User: The target is a DUF2513 domain-containing protein, with this sequence: MKLNHDCVRSVLLYLEEEMGLRSVLFASEIELEEYEMNDILYTVEKLSEAGFLNCISASDLNRTDYSIRSITWIGHQFLDNIRDENVFKEVKTTVFEKVGSASLLILSELTREFIMKKLGL

The starting minibinder is: SMAEFVRQNQRVGRELLDAAERHGKSDDEVEEAIEELARTGSPEQRVFALGLLNTVRAQRAERRRQ

Computed backbone of the complex, before any changes:
Amino acid sequence: MKLNHDCVRSVLLYLEEEMGLRSVLFASEIELEEYEMNDILYTVEKLSEAGFLNCISASDLNRTDYSIRSITWIGHQFLDNIRDENVFKEVKTTVFEKVGSASLLILSELTREFIMKKLGL
Amino acid sequence: SMAEFVRQNQRVGRELLDAAERHGKSDDEVEEAIEELARTGSPEQRVFALGLLNTVRAQRAERRRQ
């Protein structure tokens, strides 16, 4: 499946509004009319893999689901960066939509080199 | 894609922590350098650095438990 980046932002905004301290929400309980449940489930899975959500698999034999425990610290920082719609458009076009796998590899290598240089290595 | 984003963060995070260990640099110094990039980089660098910071923090926690 292809990741829907608008769904990414919508899911994070929804969770920020709906989750409180010590809350648990299942991904299947997310109410976003604009998106099919499979898009929402895929979005939650990828946000967890990226470290933006703290999730536990709640899947069984016949269905996929996730127990969402929190938005992580980095997840909150990411959300704040994309909360402004103009910033989100830039992130979509530069990182998620226009940057191919080769460009993302190049970005990751430049980042690694920057950090290594700061460490004197 | 998000999956590739995650894969690159995982790879780079492990490489940085391993390199720091080999050269006597602290894991805190690694995080501080990533935090600086998250503040000062281009828009795409900042997004990547935020994901990397979370990844490195998780990798550090996992290493302490082993």

Reply: All structures and binding outcomes discussed here are computed predictions, not measurements.

User: Could Q8R, L50R and N54D together cost the binder some of its grip on the target?

Reply: Yes, the predicted grip loosens. Originally, binder Q8 hydrogen-bonds to target S108, L50 rests against target Q77, and N54 meets target G51 and I74. The mutant cannot be placed reliably, and no single edit can be blamed. The starting design remains the parent, the best design so far, on which each mutant is built.

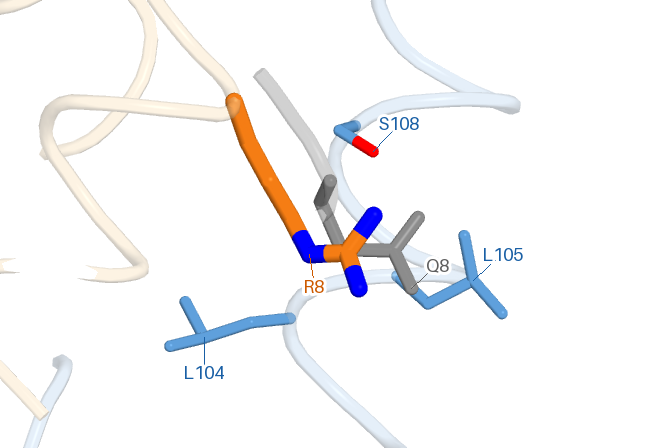
Q8R near target L104, L105 and S108, with the old side chain gray, the new one orange and target residues blue. These views use one predicted model apiece and draw its polar contacts as dashes; the text goes by what most predictions agree on, which may be fewer bonds.

User: What does V6Q do to the strength of the complex?

Reply: It is predicted to strengthen it. In helix 1, valine contacts target A50, whereas glutamine lies against target F52 and F78 and hydrogen-bonds to N81. Its longer reach and amide tip probably suit this partly aromatic, partly polar patch. V6Q is carried forward.

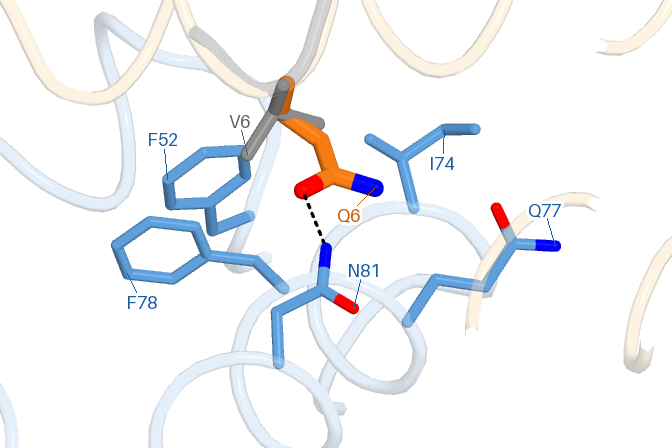
V6Q with target F52, F78 and N81.

User: Claim: the S1E mutant binds better than the parent. Agree or disagree?

Reply: Disagree; it is expected to bind worse. The binder's N-terminal serine grazes target F96 and L104, while the mutant's placement is uncertain. A charge may be unwelcome beside those hydrophobic residues. S1 stays.

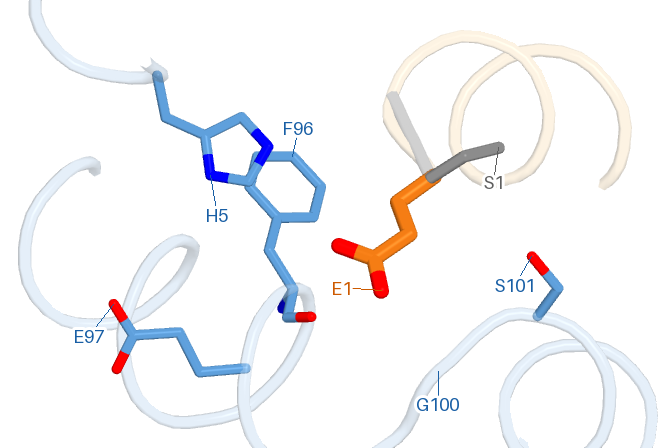
S1E near target H5, F96 and E97.

User: Could I34F boost the binder's affinity?

Reply: No, predicted binding falls sharply. I34 in binder helix 2 sits against target I115, and with phenylalanine no dependable arrangement emerges. The rigid ring may be too bulky for this spot, and the parent keeps I34.

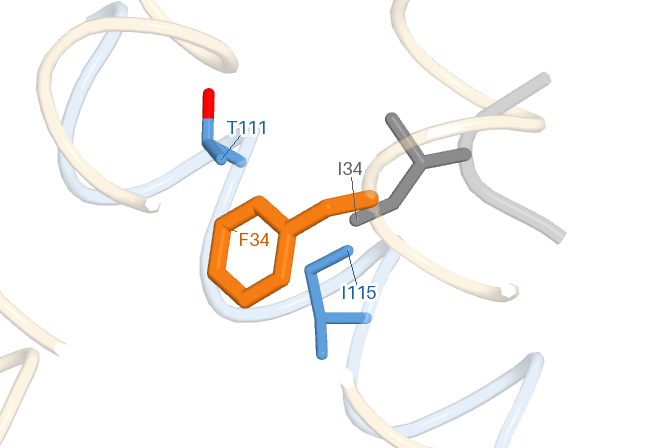
I34F beside target T111 and I115.

User: Say what Q8L does to the interaction with the target.

Reply: Nothing notable; the modelled interaction holds. In helix 1, leucine gives up glutamine's hydrogen bond to target S108 but still touches it, adding target L104 and L105. Binder R11 loses both its hydrogen bond to S108 and its closeness to the like-charged target R112. Gains and losses plausibly cancel, and Q8 stays.

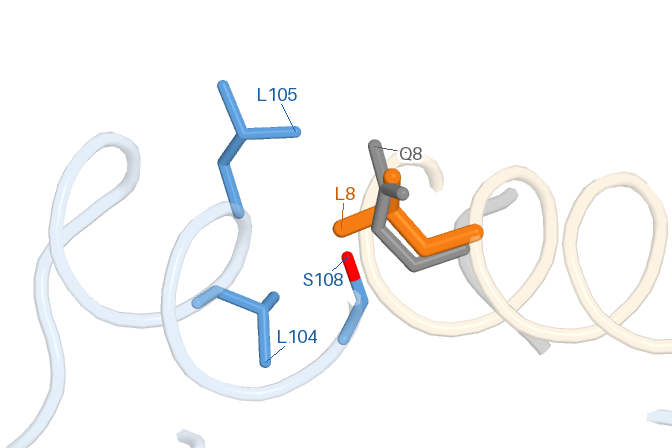
Q8L with target L104, L105 and S108.

User: Could Q6Y cost the binder some of its grip?

Reply: No, the predicted grip stays about as before. Tyrosine only brushes target E49, abandoning glutamine's contacts with F52, F78 and N81. New contacts from binder E44 to target T94 and binder N54 to target G51 may compensate. The parent keeps Q6.

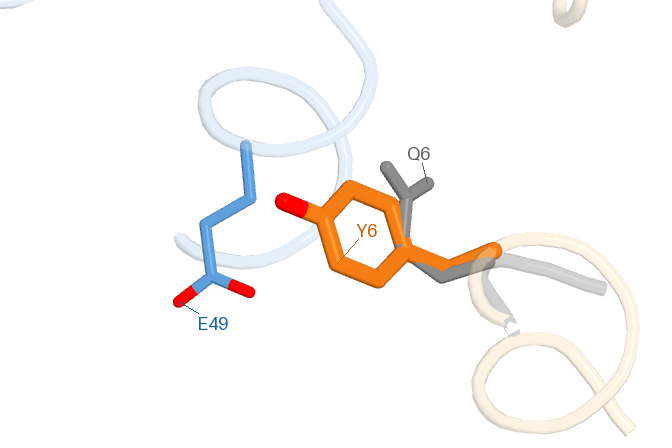
Q6Y near target E49.

User: What does V30W do to the strength of the complex?

Reply: It greatly weakens the modelled complex. Valine in helix 2 lightly touches target I115 and L119, and the mutant has no reliable placement. Light contact need not mean there is room for tryptophan. V30 stays.

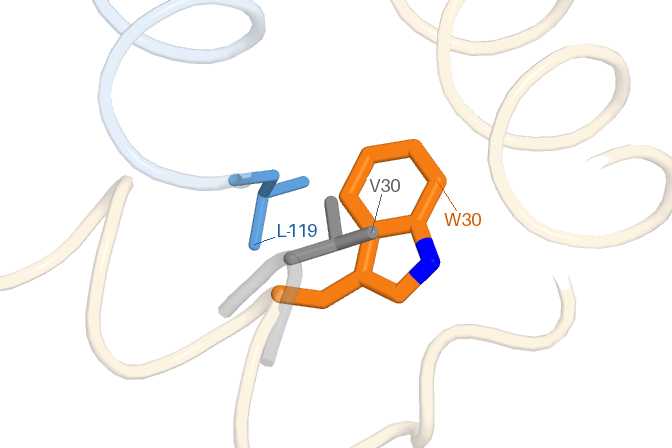
V30W beside target L119.

User: Claim: E15W with N54K makes a better binder than the parent. Agree or disagree?

Reply: Disagree; predicted binding is far worse. Binder E15 forms a salt bridge with target R112, and in this parent binder N54 hydrogen-bonds to target N81. Tryptophan removes the negative charge and lysine replaces a short amide with a long cation. Either could hurt, but the mutant's geometry is unresolved. Both are dropped.

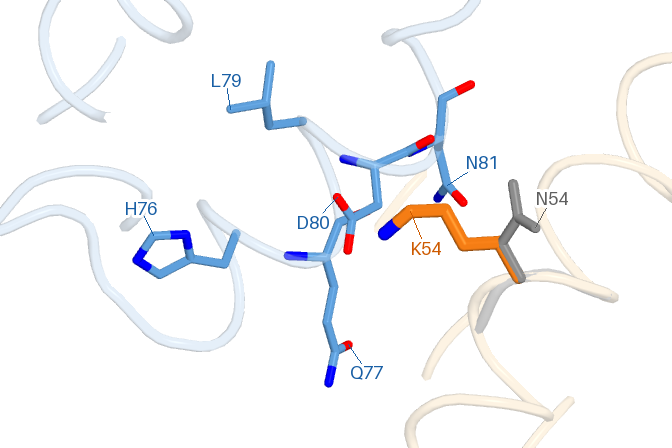
N54K near target Q77, D80 and N81.

User: Could E62L boost affinity?

Reply: No, binding is expected to stay level. Near the end of helix 3, glutamate just skims target W73, and leucine finds no lasting partner. The position seems peripheral, and E62 stays.

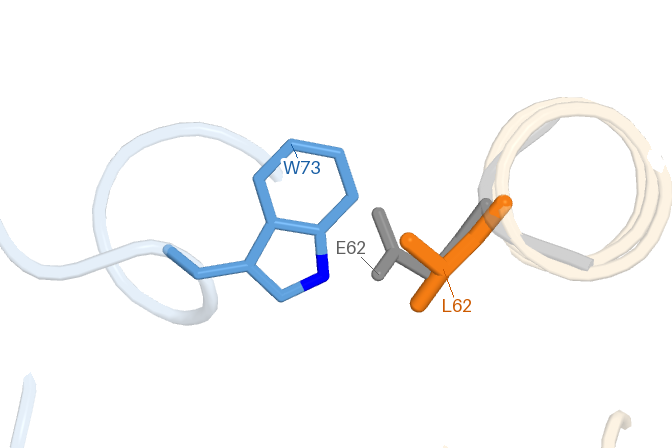
E62L near target W73.

User: Say what L16S does to the interaction.

Reply: It tightens the predicted interaction. Leucine in helix 1 presses against target I115 and M116, while serine only grazes these and L119. Binder K25 and V30 now nestle against target L119, and binder Q8 against target L104. In exchange, K25 loses its hydrogen bond to the L119 backbone, and binder E15 its packing against target R112. A smaller residue may let its neighbors settle closer. L16S joins the parent.

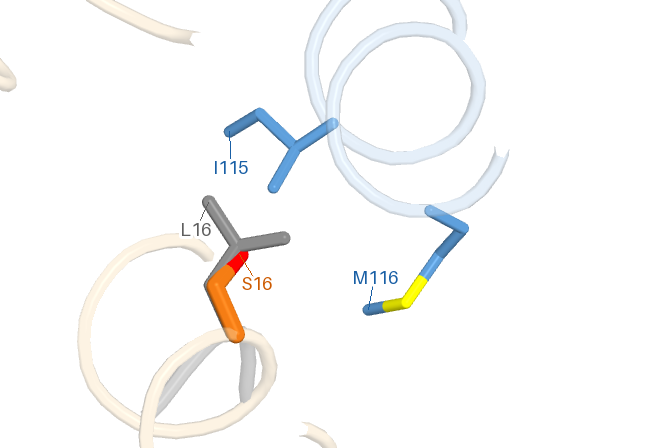
L16S with target I115 and M116.

User: Could M2A cost the binder some of its grip?

Reply: Yes, the computed grip loosens greatly. Methionine at the start of helix 1 contacts target L3 and F96, and the mutant cannot be positioned with confidence. Alanine probably offers that hydrophobic patch too little surface. The edit is dropped.

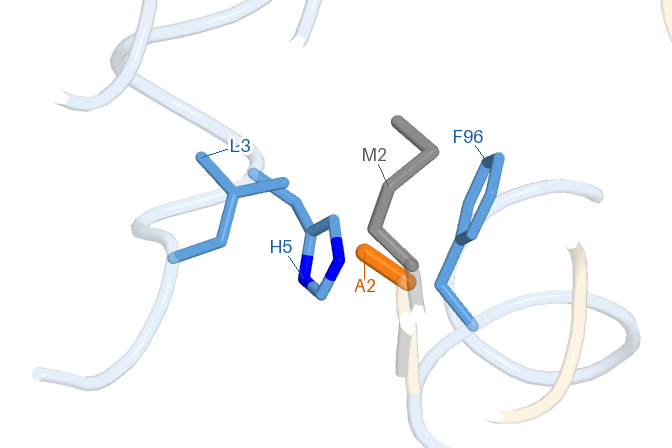
M2A near target L3, H5 and F96.

User: What do S16W and R46Y do to the strength of the complex?

Reply: They are predicted to weaken it severely. Binder S16 skims target I115, M116 and L119, and R46 in helix 3 leans on target N81. The mutant's contacts are uncertain. Crowding at position 16 would fit the gain from L16S, but R46Y may contribute too. Neither is kept.

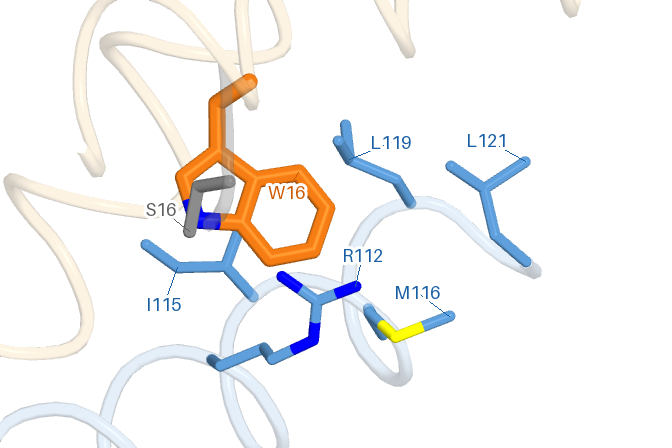
S16W among target R112, I115, M116 and L119.

User: Claim: the mutant with A19N and A33E outbinds the parent. Agree or disagree?

Reply: Disagree; it is expected to bind far worse. A19 in binder helix 1 touches target M116, and A33 in helix 2 touches target I115 and K118. No trustworthy complex emerges for the mutant. Larger polar groups may fit poorly here, even with a lysine nearby, though the edits cannot be separated. Both alanines stay.

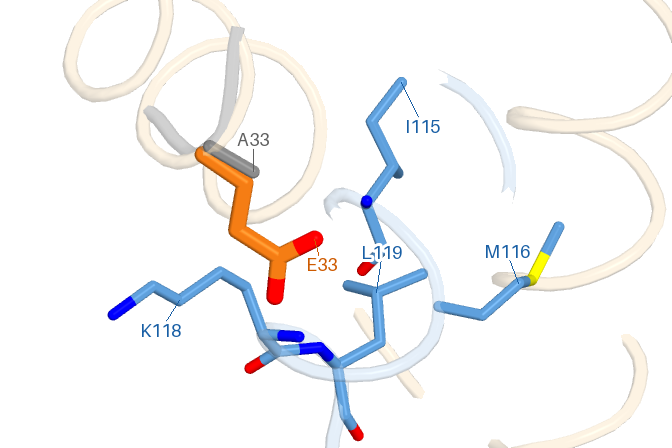
A33E near target I115, M116, K118 and L119.

User: Could M2P, N9L and E44Q boost affinity?

Reply: Yes, they boost predicted binding. Proline keeps methionine's contacts with target L3 and F96 and adds H5 and F78. Position 9 goes from no stable partner to brushing target N81. In helix 3, Q44 keeps target T94, swaps V91 and V95 for V99 and L107, and removes a negative charge near target E90.

Elsewhere, binder A3, F5 and Q6 gain target A50, V91 and F52 respectively, while losses include the backbone hydrogen bond from binder S1 to target F96. Better packing and less repulsion are plausible causes, but no edit earns the credit alone. All three are carried forward.

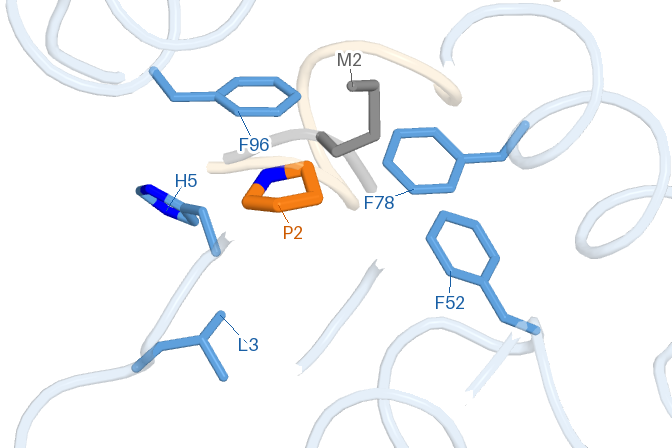
M2P with target L3, H5, F78 and F96.

User: Say what L50R and A61E do to the interaction.

Reply: They tighten the modelled interaction. Neither helix 3 position has a steady partner in the parent. R50 now forms a salt bridge with target E90, while E61 remains unengaged. The bridge is the likelier cause, though it is not isolated, and L50R also appears in the unfavorable first mutant, with different companions and another parent. Both edits are kept.

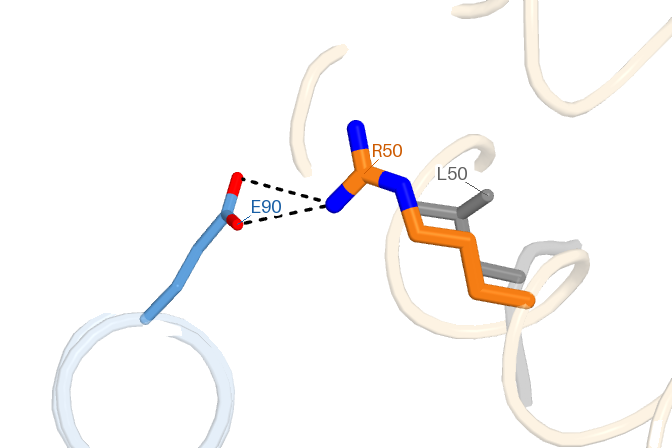
L50R beside target E90.

User: Could S1Q, E29L and A58L cost the binder some of its grip?

Reply: Yes, the predicted grip loosens. Q1 trades a glancing touch on target F96 for a hydrogen bond to S101, L29 engages target L119 more fully, and L58 retains alanine's contact with target Q77. Binder S16 and E62 gain target I115 and W73, while binder E36 loses packing against target K118. These contacts do not explain the decline. The parent is unchanged.

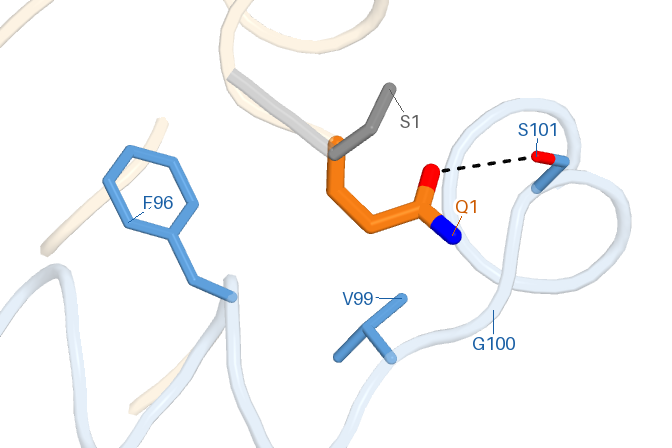
S1Q near target F96, V99, G100 and S101.

User: What does E15D do to the strength of the complex?

Reply: Nothing notable is predicted. The shorter aspartate still touches target R112 but loses the salt bridge, suggesting that the bridge itself is dispensable. E15 stays.

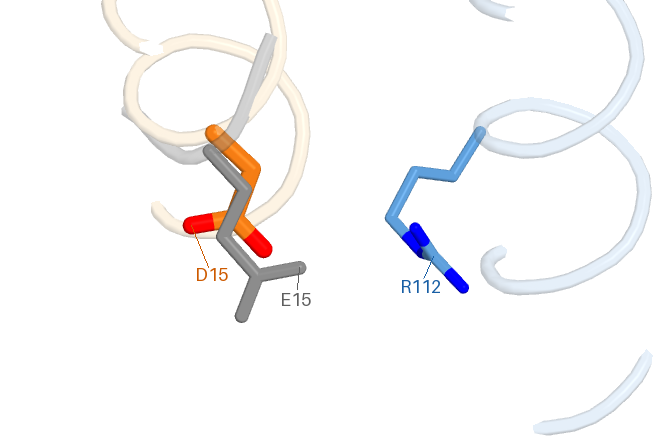
E15D beside target R112.

User: Claim: T55E makes a better binder than the parent. Agree or disagree?

Reply: Disagree; computed binding is far worse. Threonine in helix 3 grazes target Q77 and N81, and glutamate only Q77. So small a change in contacts does not account for the loss. T55 stays.

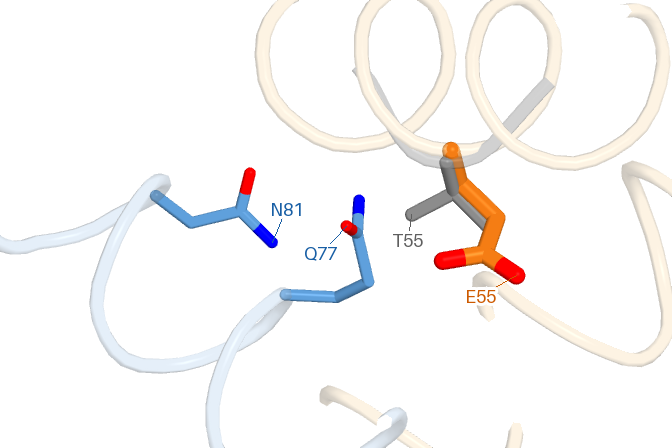
T55E near target Q77 and N81.

User: Which design comes out best?

Reply: The one carrying M2P, V6Q, N9L, L16S, E44Q, L50R and A61E. It is predicted to bind far better than the start, with a confidently modelled interface: SPAEFQRQLQRVGRESLDAAERHGKSDDEVEEAIEELARTGSPQQRVFARGLLNTVRAQREERRRQ

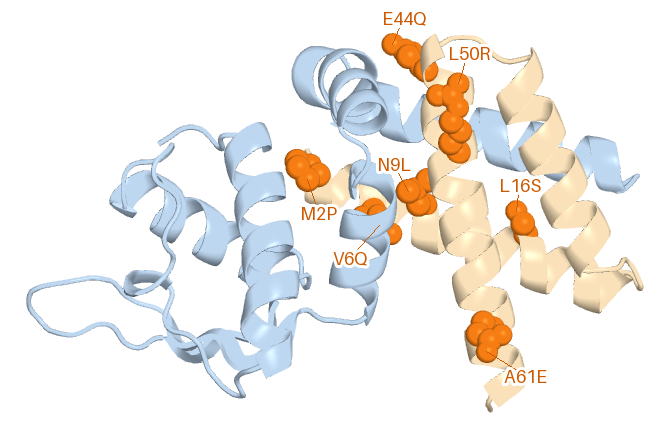
The final complex, with the target pale blue, the binder pale orange and side chains that differ from the start as orange spheres.

User: What does this target want from a binder?

Reply: The predictions favor hydrophobic contact from all three helices, supported by well-placed polar groups. In helix 1, they favor proline or methionine over alanine at position 2, against target L3 and F96, and glutamine at 6 for target F52, F78 and N81, though tyrosine fares similarly. Nonpolar binder F5, V47 and F48 cover the target surface around V91, V95, L104 and L107, although no mutant tests them.

Along target I115 to L119, they favor modest size: serine at binder 16, alanines at 19 and 33, and aliphatic V30 and I34. Near target E90, they favor a neutral residue at binder 44 and arginine at 50, each supported only alongside other edits. Either acidic residue serves at binder 15, facing target R112.

They disfavor large aromatics at binder 30 and 34, and possibly 16, as well as glutamate at 1 or 55, even where the original residue makes only light contact.